Minibinder against a DUF507 family protein: edit-by-edit notes

The target is a bacterial protein of the DUF507 family, and the binder is a 71-residue minibinder built from three helices.

Target sequence: MEKYPEQSIAEKINKIVEETFKMIKDLEENKRIKILGTEEEIKKKLGLMFKKESEKKVEKDKSIWEASVAVREFLENALSEGLLEIQGESSEEKETNHTLLIERIKNNIYKFRSYWQF
Starting binder sequence: SKREKRLVKMVLDANADLMKVFGFDKKNVKEIEKYVIKLAKEGKSAAQVIKLGSDLIMEIGLKKEEEAKNQ

Predicted starting complex, target first:
């Protein structure tokens, strides 16, 4: 199969932002989080995160650490601004849902990196 | 057990797209399932299982990606 034409960075960012928001919506439908902000507000913050990721020169050993930092910054800001709320009937259930959200977003950072490496 | 099955499903569902990107085969998935079941039997919390299971998936995936570059 021939490779697709190279997409612009802006197109790749829009693609992963849409995918990440859909994943966040799926988590809401499964009652793991609650979306309190608008789609536009959340996508804007996701876009800023992925834009920062696209501008980094990242060595392999630093890329895992930097992905964790990026996710935690996004989530800290989104939670503190009241755009998202972690759901759960207990602190343990909230911790589970919080961890799930973090890991799902981290995975999308690595998925995003695979987009522009080709 | 019911808990073990639930935790395996949670880890695999959370990483399904990533495993497809990395080209995971049945052997890779079986390794992840065995690890998750081991963690559950050790009494790890669901949060710990999700994190550690996801770490293993990423570790396997990055290794597969590195091997593909060297071929």
């Amino acid at each position: 199969m021939e490779k697709y034409p190279e997409q612009s960075i802006a197109e790749k960012i829009n693609k992963i932002v849409e995918e990440t928001f859909k994943m966040i919506k799926d988590l809401e439908e499964n009652k793991r989080i609650k979306i309190l902000g608008t789609e536009e507000e959340i996508k804007k913050k996701l876009g800023l995160m992925f834009k920062k990721e696209s501008e980094k020169k990242v060595e392999k050993d630093k890329s895992i650490w930097e992905a964790s930092v990026a996710v935690r910054e996004f989530l800290e800001n989104a939670l503190s601004e009241g755009l998202l709320e972690i759901q759960g009937e207990s602190s343990e259930e909230k911790e589970t849902n919080h961890t799930l959200l973090i890991e799902r977003i981290k995975n999308n950072i690595y998925k995003f990196r695979s987009y522009w490496q080709f | 057990s019911k808990r073990e099955k639930r935790l395996v499903k949670m880890v695999l569902d959370a990483n399904a797209d990533l495993m497809k990107v990395f080209g995971f085969d049945k052997k890779n998935v079986k390794e992840i399932e065995k690890y998750v079941i081991k963690l559950a039997k050790e009494g790890k919390s669901a949060a710990q299982v999700i994190k550690l299971g996801s770490d293993l998936i990423m570790e396997i995936g990055l290794k597969k990606e590195e091997e593909a570059k060297n071929q």

The site is a helical surface on the target. Most of it is a stretch running from Glu95 to Ser114, with Ile64 contributing from another part of the chain. It mixes small polar groups (Thr96, Thr99, Asn107), charges of both signs (Glu95, Glu103, Arg104, Lys106, Lys111) and a few greasy or aromatic patches (Ile64, Leu100, Tyr110). In the starting design, binder helix 1 covers the Arg104 to Lys111 part through Ala14, Asn15, Asp17, Leu18 and Val21. Binder helix 3 covers the rest through Ala46, Ala47, Ile50, Ser54, Asp55, Met58 and Leu62. Helix 2 stays off the target.

All structures and binding outcomes here are computed by a model, not measured. Each mutant is compared with the template, meaning the best design so far, and replaces it only when it is predicted to bind better.

1. The first mutant carries M10L on helix 1 and S54V and D55Y on helix 3. It comes out far behind the template in the prediction, so the starting design stays. Before the edits, Met10 only grazes the target's Arg32 and Thr96, Ser54 sits against Glu103, and Asp55 lies near Glu103, acid beside acid. Afterwards the model no longer settles on a placement for the binder. With three edits made together and no reliable contacts to read, the cause stays open.

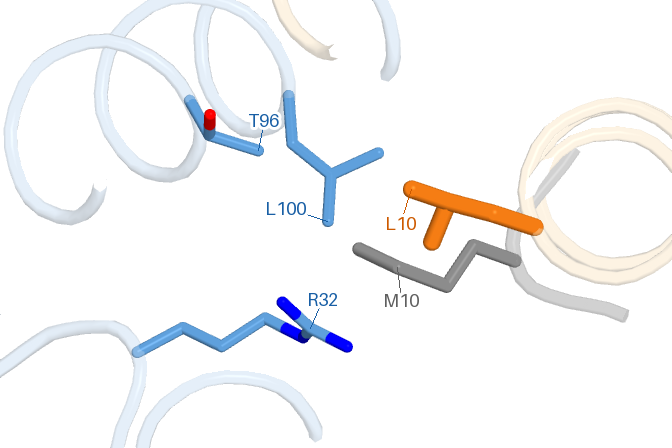
Close-up of M10L, with Arg32, Thr96 and Leu100 of the target drawn; the old side chain is gray, the new one orange and the target's residues blue. Only one of the repeated predictions is pictured each time, with dashes for its possible hydrogen bonds; a bond that most other predictions lack is treated as absent in the text.

2. The next mutant makes one edit, D55Q on helix 3. It is predicted to impair binding, and the template is unchanged. Asp55 sits close to the target's Glu103, where two negative charges should repel. Glutamine removes that clash, yet it finds no lasting contact of its own. The contacts don't explain why relieving the repulsion fails to help.

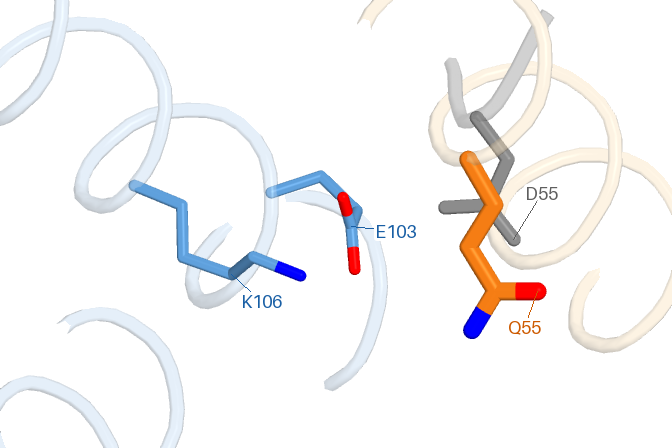
Close-up of D55Q, with Glu103 and Lys106 of the target drawn.

3. This mutant tests A47V, in the middle of the helix 3 contact surface. The prediction puts it far behind, and the template stays. Ala47 rests against the target's Glu95; with valine there, the model finds no dependable placement. A likely reason is size: alanine's small side chain may be what lets the helix sit close at this point.

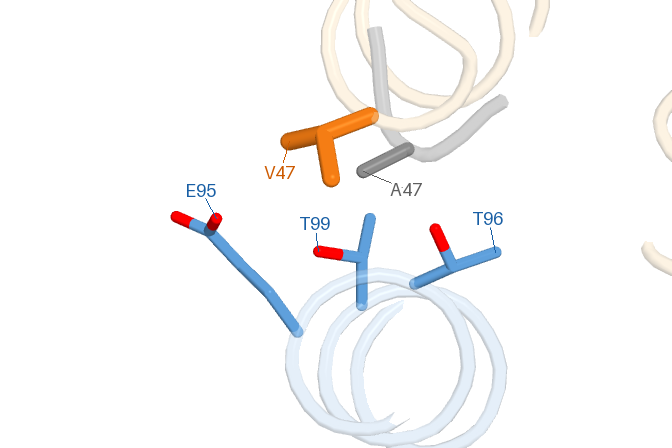
Close-up of A47V, with Glu95, Thr96 and Thr99 of the target drawn.

4. Here A14I and V21E on helix 1 are combined with A47V on helix 3. The mutant falls far behind in the prediction and is not carried forward. In the template, Ala14 touches Arg104, Val21 lies against Lys111 and Ala47 meets Glu95. None of these contacts can be followed in the mutant, whose placement is uncertain. A47V gives a similarly large loss by itself, so this result says little about A14I or V21E.

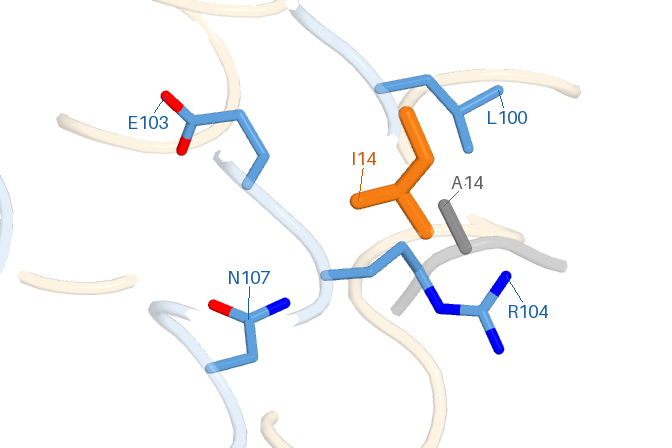
Close-up of A14I, with Leu100, Glu103, Arg104 and Asn107 of the target drawn.

5. V21L is a single edit near the end of helix 1. It comes out ahead in the prediction and becomes the new template. Val21 packs against the target's Lys111, while Leu21 reaches Tyr110 and Ser114 instead. The longer greasy side chain probably gains by resting on the tyrosine's ring rather than on a charged lysine.

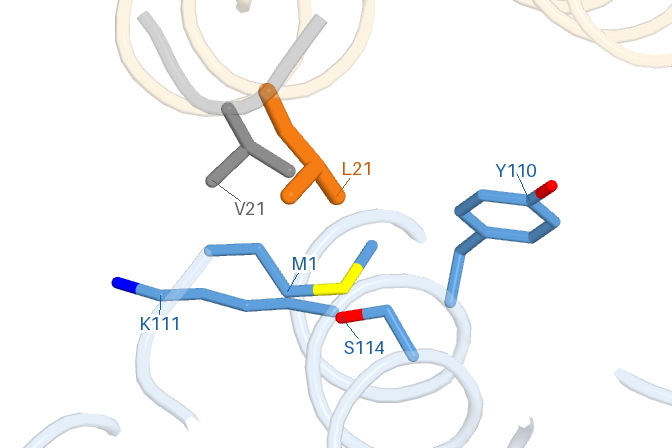
Close-up of V21L, with Met1, Tyr110, Lys111 and Ser114 of the target drawn.

6. M58K swaps a greasy side chain for a charged one on helix 3. The prediction barely moves, so the template with Met58 is kept. Met58 packs on Ile64 and Tyr110. Lys58 keeps the Ile64 contact, adds Lys106, and forms a salt bridge with Glu103 and a hydrogen bond to Asn107. The new polar contacts may simply offset the lost greasy packing on Tyr110.

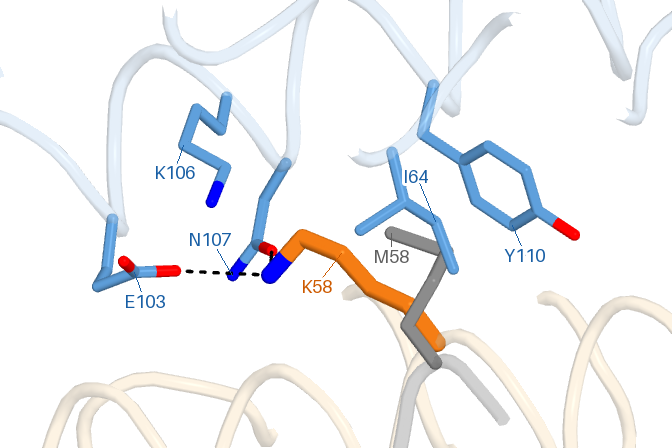
Close-up of M58K, with Ile64, Glu103, Lys106, Asn107 and Tyr110 of the target drawn.

7. Four edits arrive together: D17E, L18F and L21I on helix 1, and A46V on helix 3. This mutant is predicted to bind far worse, and the template remains. Glu17 gains a salt bridge with Lys111, which Asp17 only grazes in the template. Phe18 keeps Tyr110 but loses Asn107, and Ile21 trades Tyr110 and Ser114 for Lys111. Residue 46 touches Thr96 either way. The loss of Leu21's contacts may contribute, but no edit is isolated.

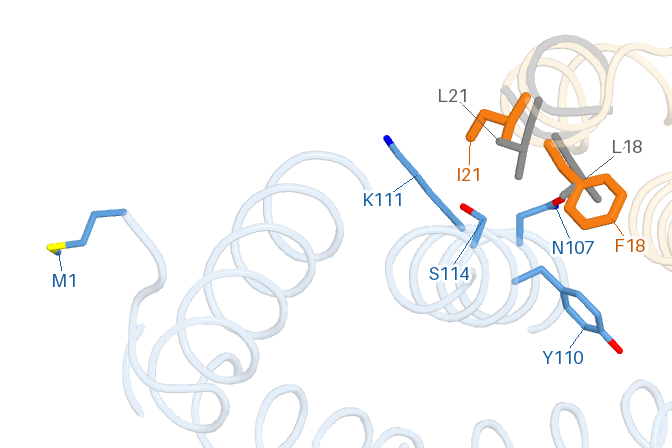
Close-up of L21I and L18F, with Met1, Asn107, Tyr110, Lys111 and Ser114 of the target drawn.

8. A14I on helix 1 joins A46E and M58K on helix 3. The trio is predicted to improve binding and becomes the new template. Residue 14 keeps its backbone hydrogen bond to Asn107, and the isoleucine side chain now also packs on Leu100 and Arg104. Glu46 stays against Thr96, as alanine did. Lys58 pairs with Glu103, hydrogen-bonds to Asn107 and still touches Ile64 and Tyr110. Since M58K alone makes little difference on the previous template, the gain probably depends on one or both of the other edits, or on the combination.

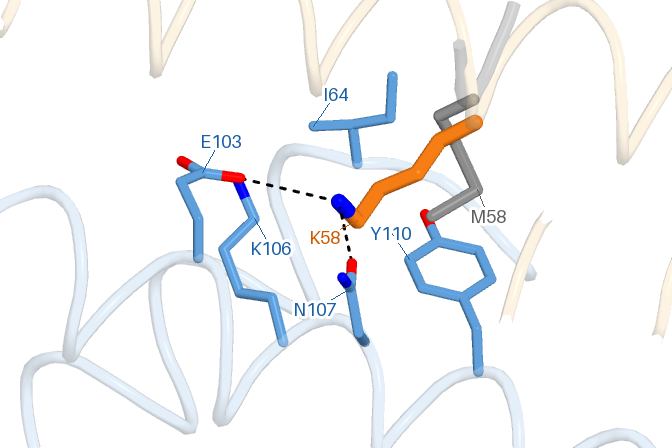
Close-up of M58K, with Ile64, Glu103, Lys106, Asn107 and Tyr110 of the target drawn.

9. This mutant changes helix 3 only, with E46L, L62F and E65S. It lands far behind in the prediction, leaving the template as it was. Leu46 still packs on Thr96. Phe62 moves from a light touch on Tyr110 to packing on Lys60, and Ser65 grazes Phe118, where Glu65 had no steady contact. The binder's Lys69 also comes to rest on Phe118. The new contacts lie away from the main site, which may mean the end of helix 3 has shifted, though the edits can't be separated.

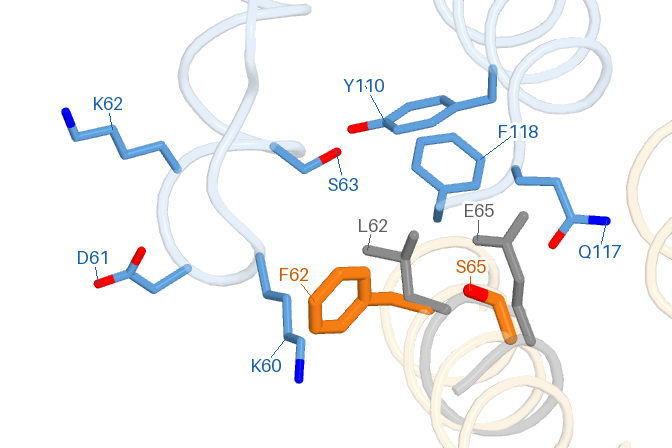
Close-up of L62F and E65S, with target residues Lys60 to Ser63, Tyr110, Gln117 and Phe118 drawn.

10. The next set spreads across the binder: L18T on helix 1, G23K in the loop after it, I32V on helix 2 and D55Q on helix 3. Together they come out ahead in the prediction and form the new template. Leu18 packs on Asn107 and Tyr110; Thr18 hydrogen-bonds to Asn107 instead, a polar group meeting a polar group. Leu21 and Phe22 now both pack on Tyr110. Asp55 had been near Glu103 while also pairing with Lys106, and Gln55 merely brushes Ile64. Positions 23 and 32 don't touch the target before or after. D55Q was predicted to impair binding on the starting design, so its share here is unclear, as is that of each other edit.

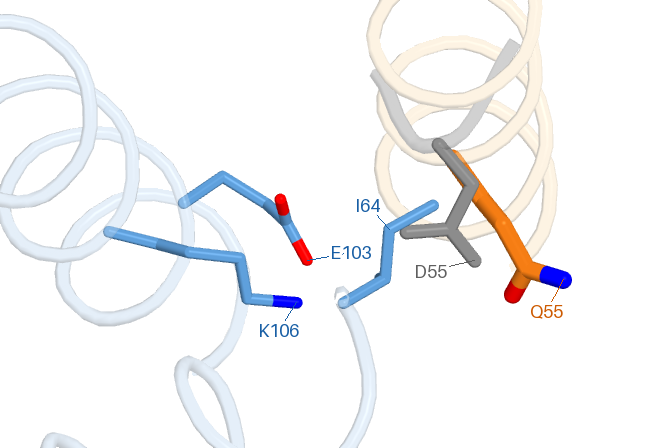
Close-up of D55Q, with Ile64, Glu103 and Lys106 of the target drawn.

11. A47V returns, now as a single edit on the newer template. It is again predicted to impair binding, and the template holds. Ala47 contacts only Glu95, whereas Val47 contacts Glu95, Thr96 and Thr99, and the neighboring Lys51 also packs on Thr99. So the mutant touches more of the target and still does worse. The extra bulk may cost more in fit than its contacts return.

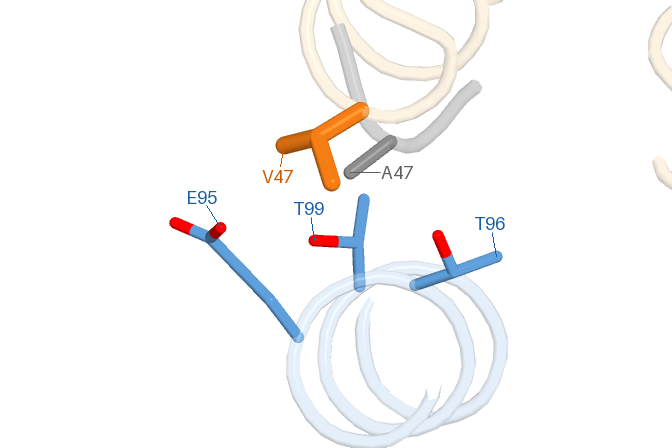
Close-up of A47V, with Glu95, Thr96 and Thr99 of the target drawn.

12. A47L puts a still larger side chain at the same place on helix 3. The mutant drops far behind in the prediction, and the template keeps Ala47. The alanine's contact with Glu95 can't be compared with a new one, because the model doesn't commit to a placement for the leucine version. This fits the idea that there is little spare room here.

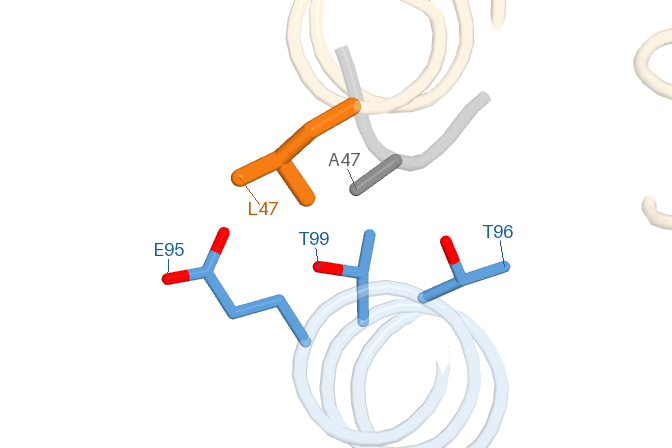
Close-up of A47L, with Glu95, Thr96 and Thr99 of the target drawn.

13. Three helix 3 edits, I50Y, K58Y and L62I, are made at once. They are predicted to impair binding badly, and none is carried forward. In the template, Ile50 packs on Thr99, Leu62 packs on Ile64, and Lys58 joins a salt bridge with Glu103 to contacts with Ile64, Tyr110 and Asn107. The mutant has no trustworthy placement. Tyrosine at 58 can't supply lysine's positive charge for Glu103, which may be part of the loss.

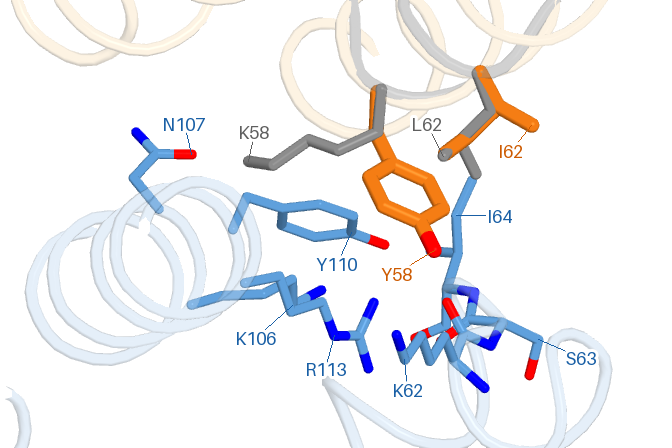
Close-up of K58Y and L62I, laid onto the earlier design's pose, with Lys62, Ser63, Ile64, Lys106, Asn107, Tyr110 and Arg113 of the target drawn.

14. I14V and F22M on helix 1 are paired with I50T on helix 3. The prediction places this mutant far behind, so the template stands. Val14 keeps Arg104 and the backbone hydrogen bond to Asn107 but loses Leu100. Met22 no longer holds onto Tyr110, as Phe22 does. Thr50 still packs on Thr99. Nearby, Ala47 gains contact with Thr96 while Glu46 loses its hydrogen bond to it. Less greasy and aromatic contact is a plausible reason, shared among the edits.

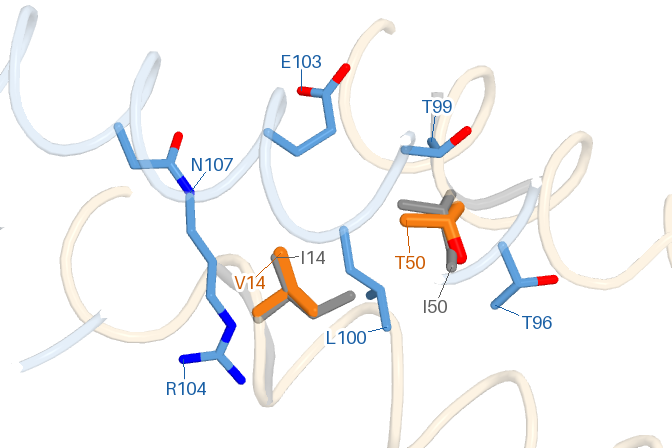
Close-up of I14V and I50T, with Thr96, Thr99, Leu100, Glu103, Arg104 and Asn107 of the target drawn.

15. T18G on helix 1 comes with K51E and Q55D on helix 3. This mutant is far behind in the prediction, and the template is retained. Gly18 has no side chain to make Thr18's hydrogen bond to Asn107. Lys51 only skims Thr99 and Glu103, while Glu51 forms a salt bridge with the target's Arg72. Asp55 regains its pairing with Lys106 but is again close to Glu103. The two new salt bridges evidently don't rescue the design, and which edit hurts most is unknown.

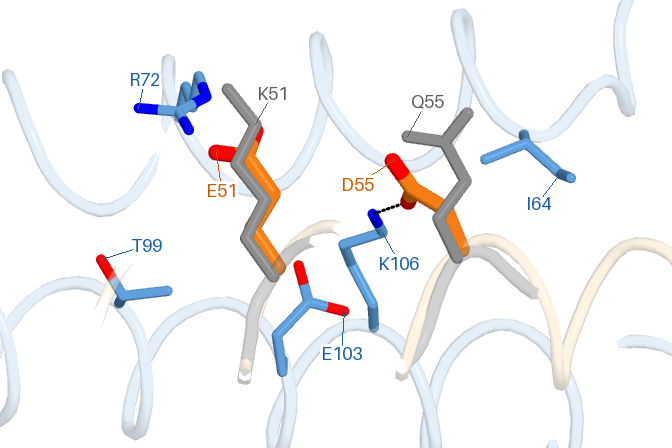
Close-up of K51E and Q55D, with Ile64, Arg72, Thr99, Glu103 and Lys106 of the target drawn.

16. D13N, T18E and L21E on helix 1 are combined with K23N in the loop. Binding is predicted to be much weaker, and the template is unchanged. Glu18 packs on Tyr110 and gives up the hydrogen bond to Asn107. Glu21 merely grazes Ser114, where Leu21 packed on both Tyr110 and Ser114, and Phe22 also loses Tyr110. Residues 13 and 23 have no steady contact in either version. Replacing greasy leucine with an acid beside the tyrosine is a likely contributor, though not an isolated one.

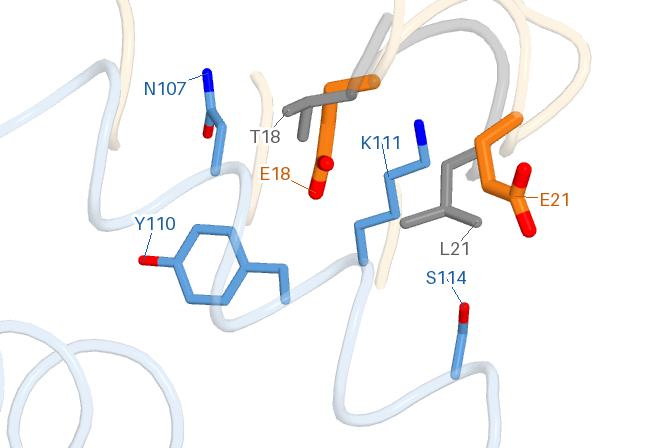
Close-up of L21E and T18E, with Asn107, Tyr110, Lys111 and Ser114 of the target drawn.

17. F22W exchanges one aromatic side chain for a larger one at the end of helix 1. The mutant is about level with the template in the prediction, and Phe22 is kept. Both side chains pack on Tyr110. Around the tryptophan, Thr18 packs on Asn107 instead of hydrogen-bonding to it, and Leu21 loses its contact with Tyr110. Either aromatic seems to suit the tyrosine, and these small rearrangements bring no net gain.

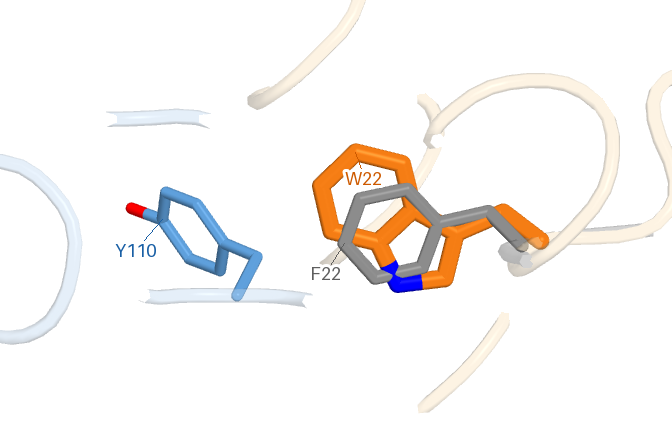
Close-up of F22W, with Tyr110 of the target drawn.

The best design overall is the template formed by mutant 10. It differs from the start by A14I, L18T, V21L, G23K, I32V, A46E, D55Q and M58K, and is predicted to bind far better than the starting design.

Final binder sequence: SKREKRLVKMVLDINADTMKLFKFDKKNVKEVEKYVIKLAKEGKSEAQVIKLGSQLIKEIGLKKEEEAKNQ

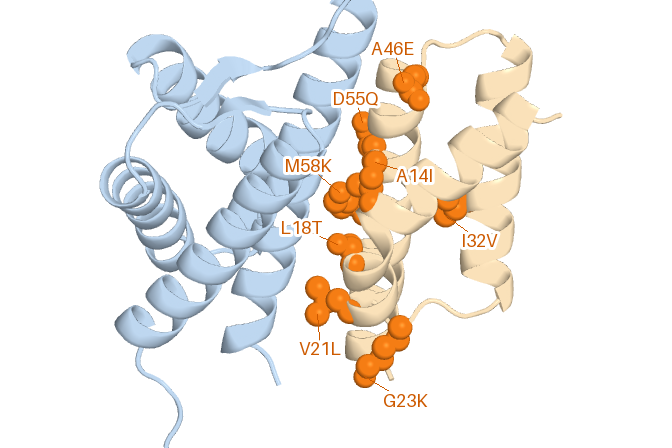
The whole final complex, with the target pale blue, the binder pale orange and the side chains that differ from the start shown as orange spheres.

What this target wants from a binder

The predictions favor two helices that divide the site between them. On helix 1, position 21 has the clearest lesson: leucine, reaching Tyr110 and Ser114, beats valine as a single edit. Isoleucine and glutamate there appear only in mutants that lose badly alongside other edits. Position 22 wants an aromatic side chain on Tyr110, with phenylalanine and tryptophan about equal; methionine appears only in a losing group. Isoleucine at 14, packing on Leu100 and Arg104, and threonine at 18, bonding to Asn107, both belong to winning groups, but neither is proven alone.

On helix 3, position 47 should stay small. Valine falls behind on two templates and leucine falls far behind, even though valine can make more contacts. Position 58 accepts methionine or lysine about equally when tested alone, and lysine offers a positive charge to Glu103. Glutamate at 46, beside Thr96, comes in with a winning group, while valine and leucine there appear only in losing ones. Ile50 and Leu62 give greasy contact with Thr99 and Ile64, and every mutant that changes them loses, always with other edits present. Position 55 depends on its surroundings: glutamine loses alone on the starting design but is part of a later gain.

The predictions advise against adding bulk at 47, and they give reason for caution about placing an acid at 21. They also warn against counting contacts: several mutants gain a salt bridge or extra packing and still fall behind. Fit across the whole surface seems to matter more than any single new contact.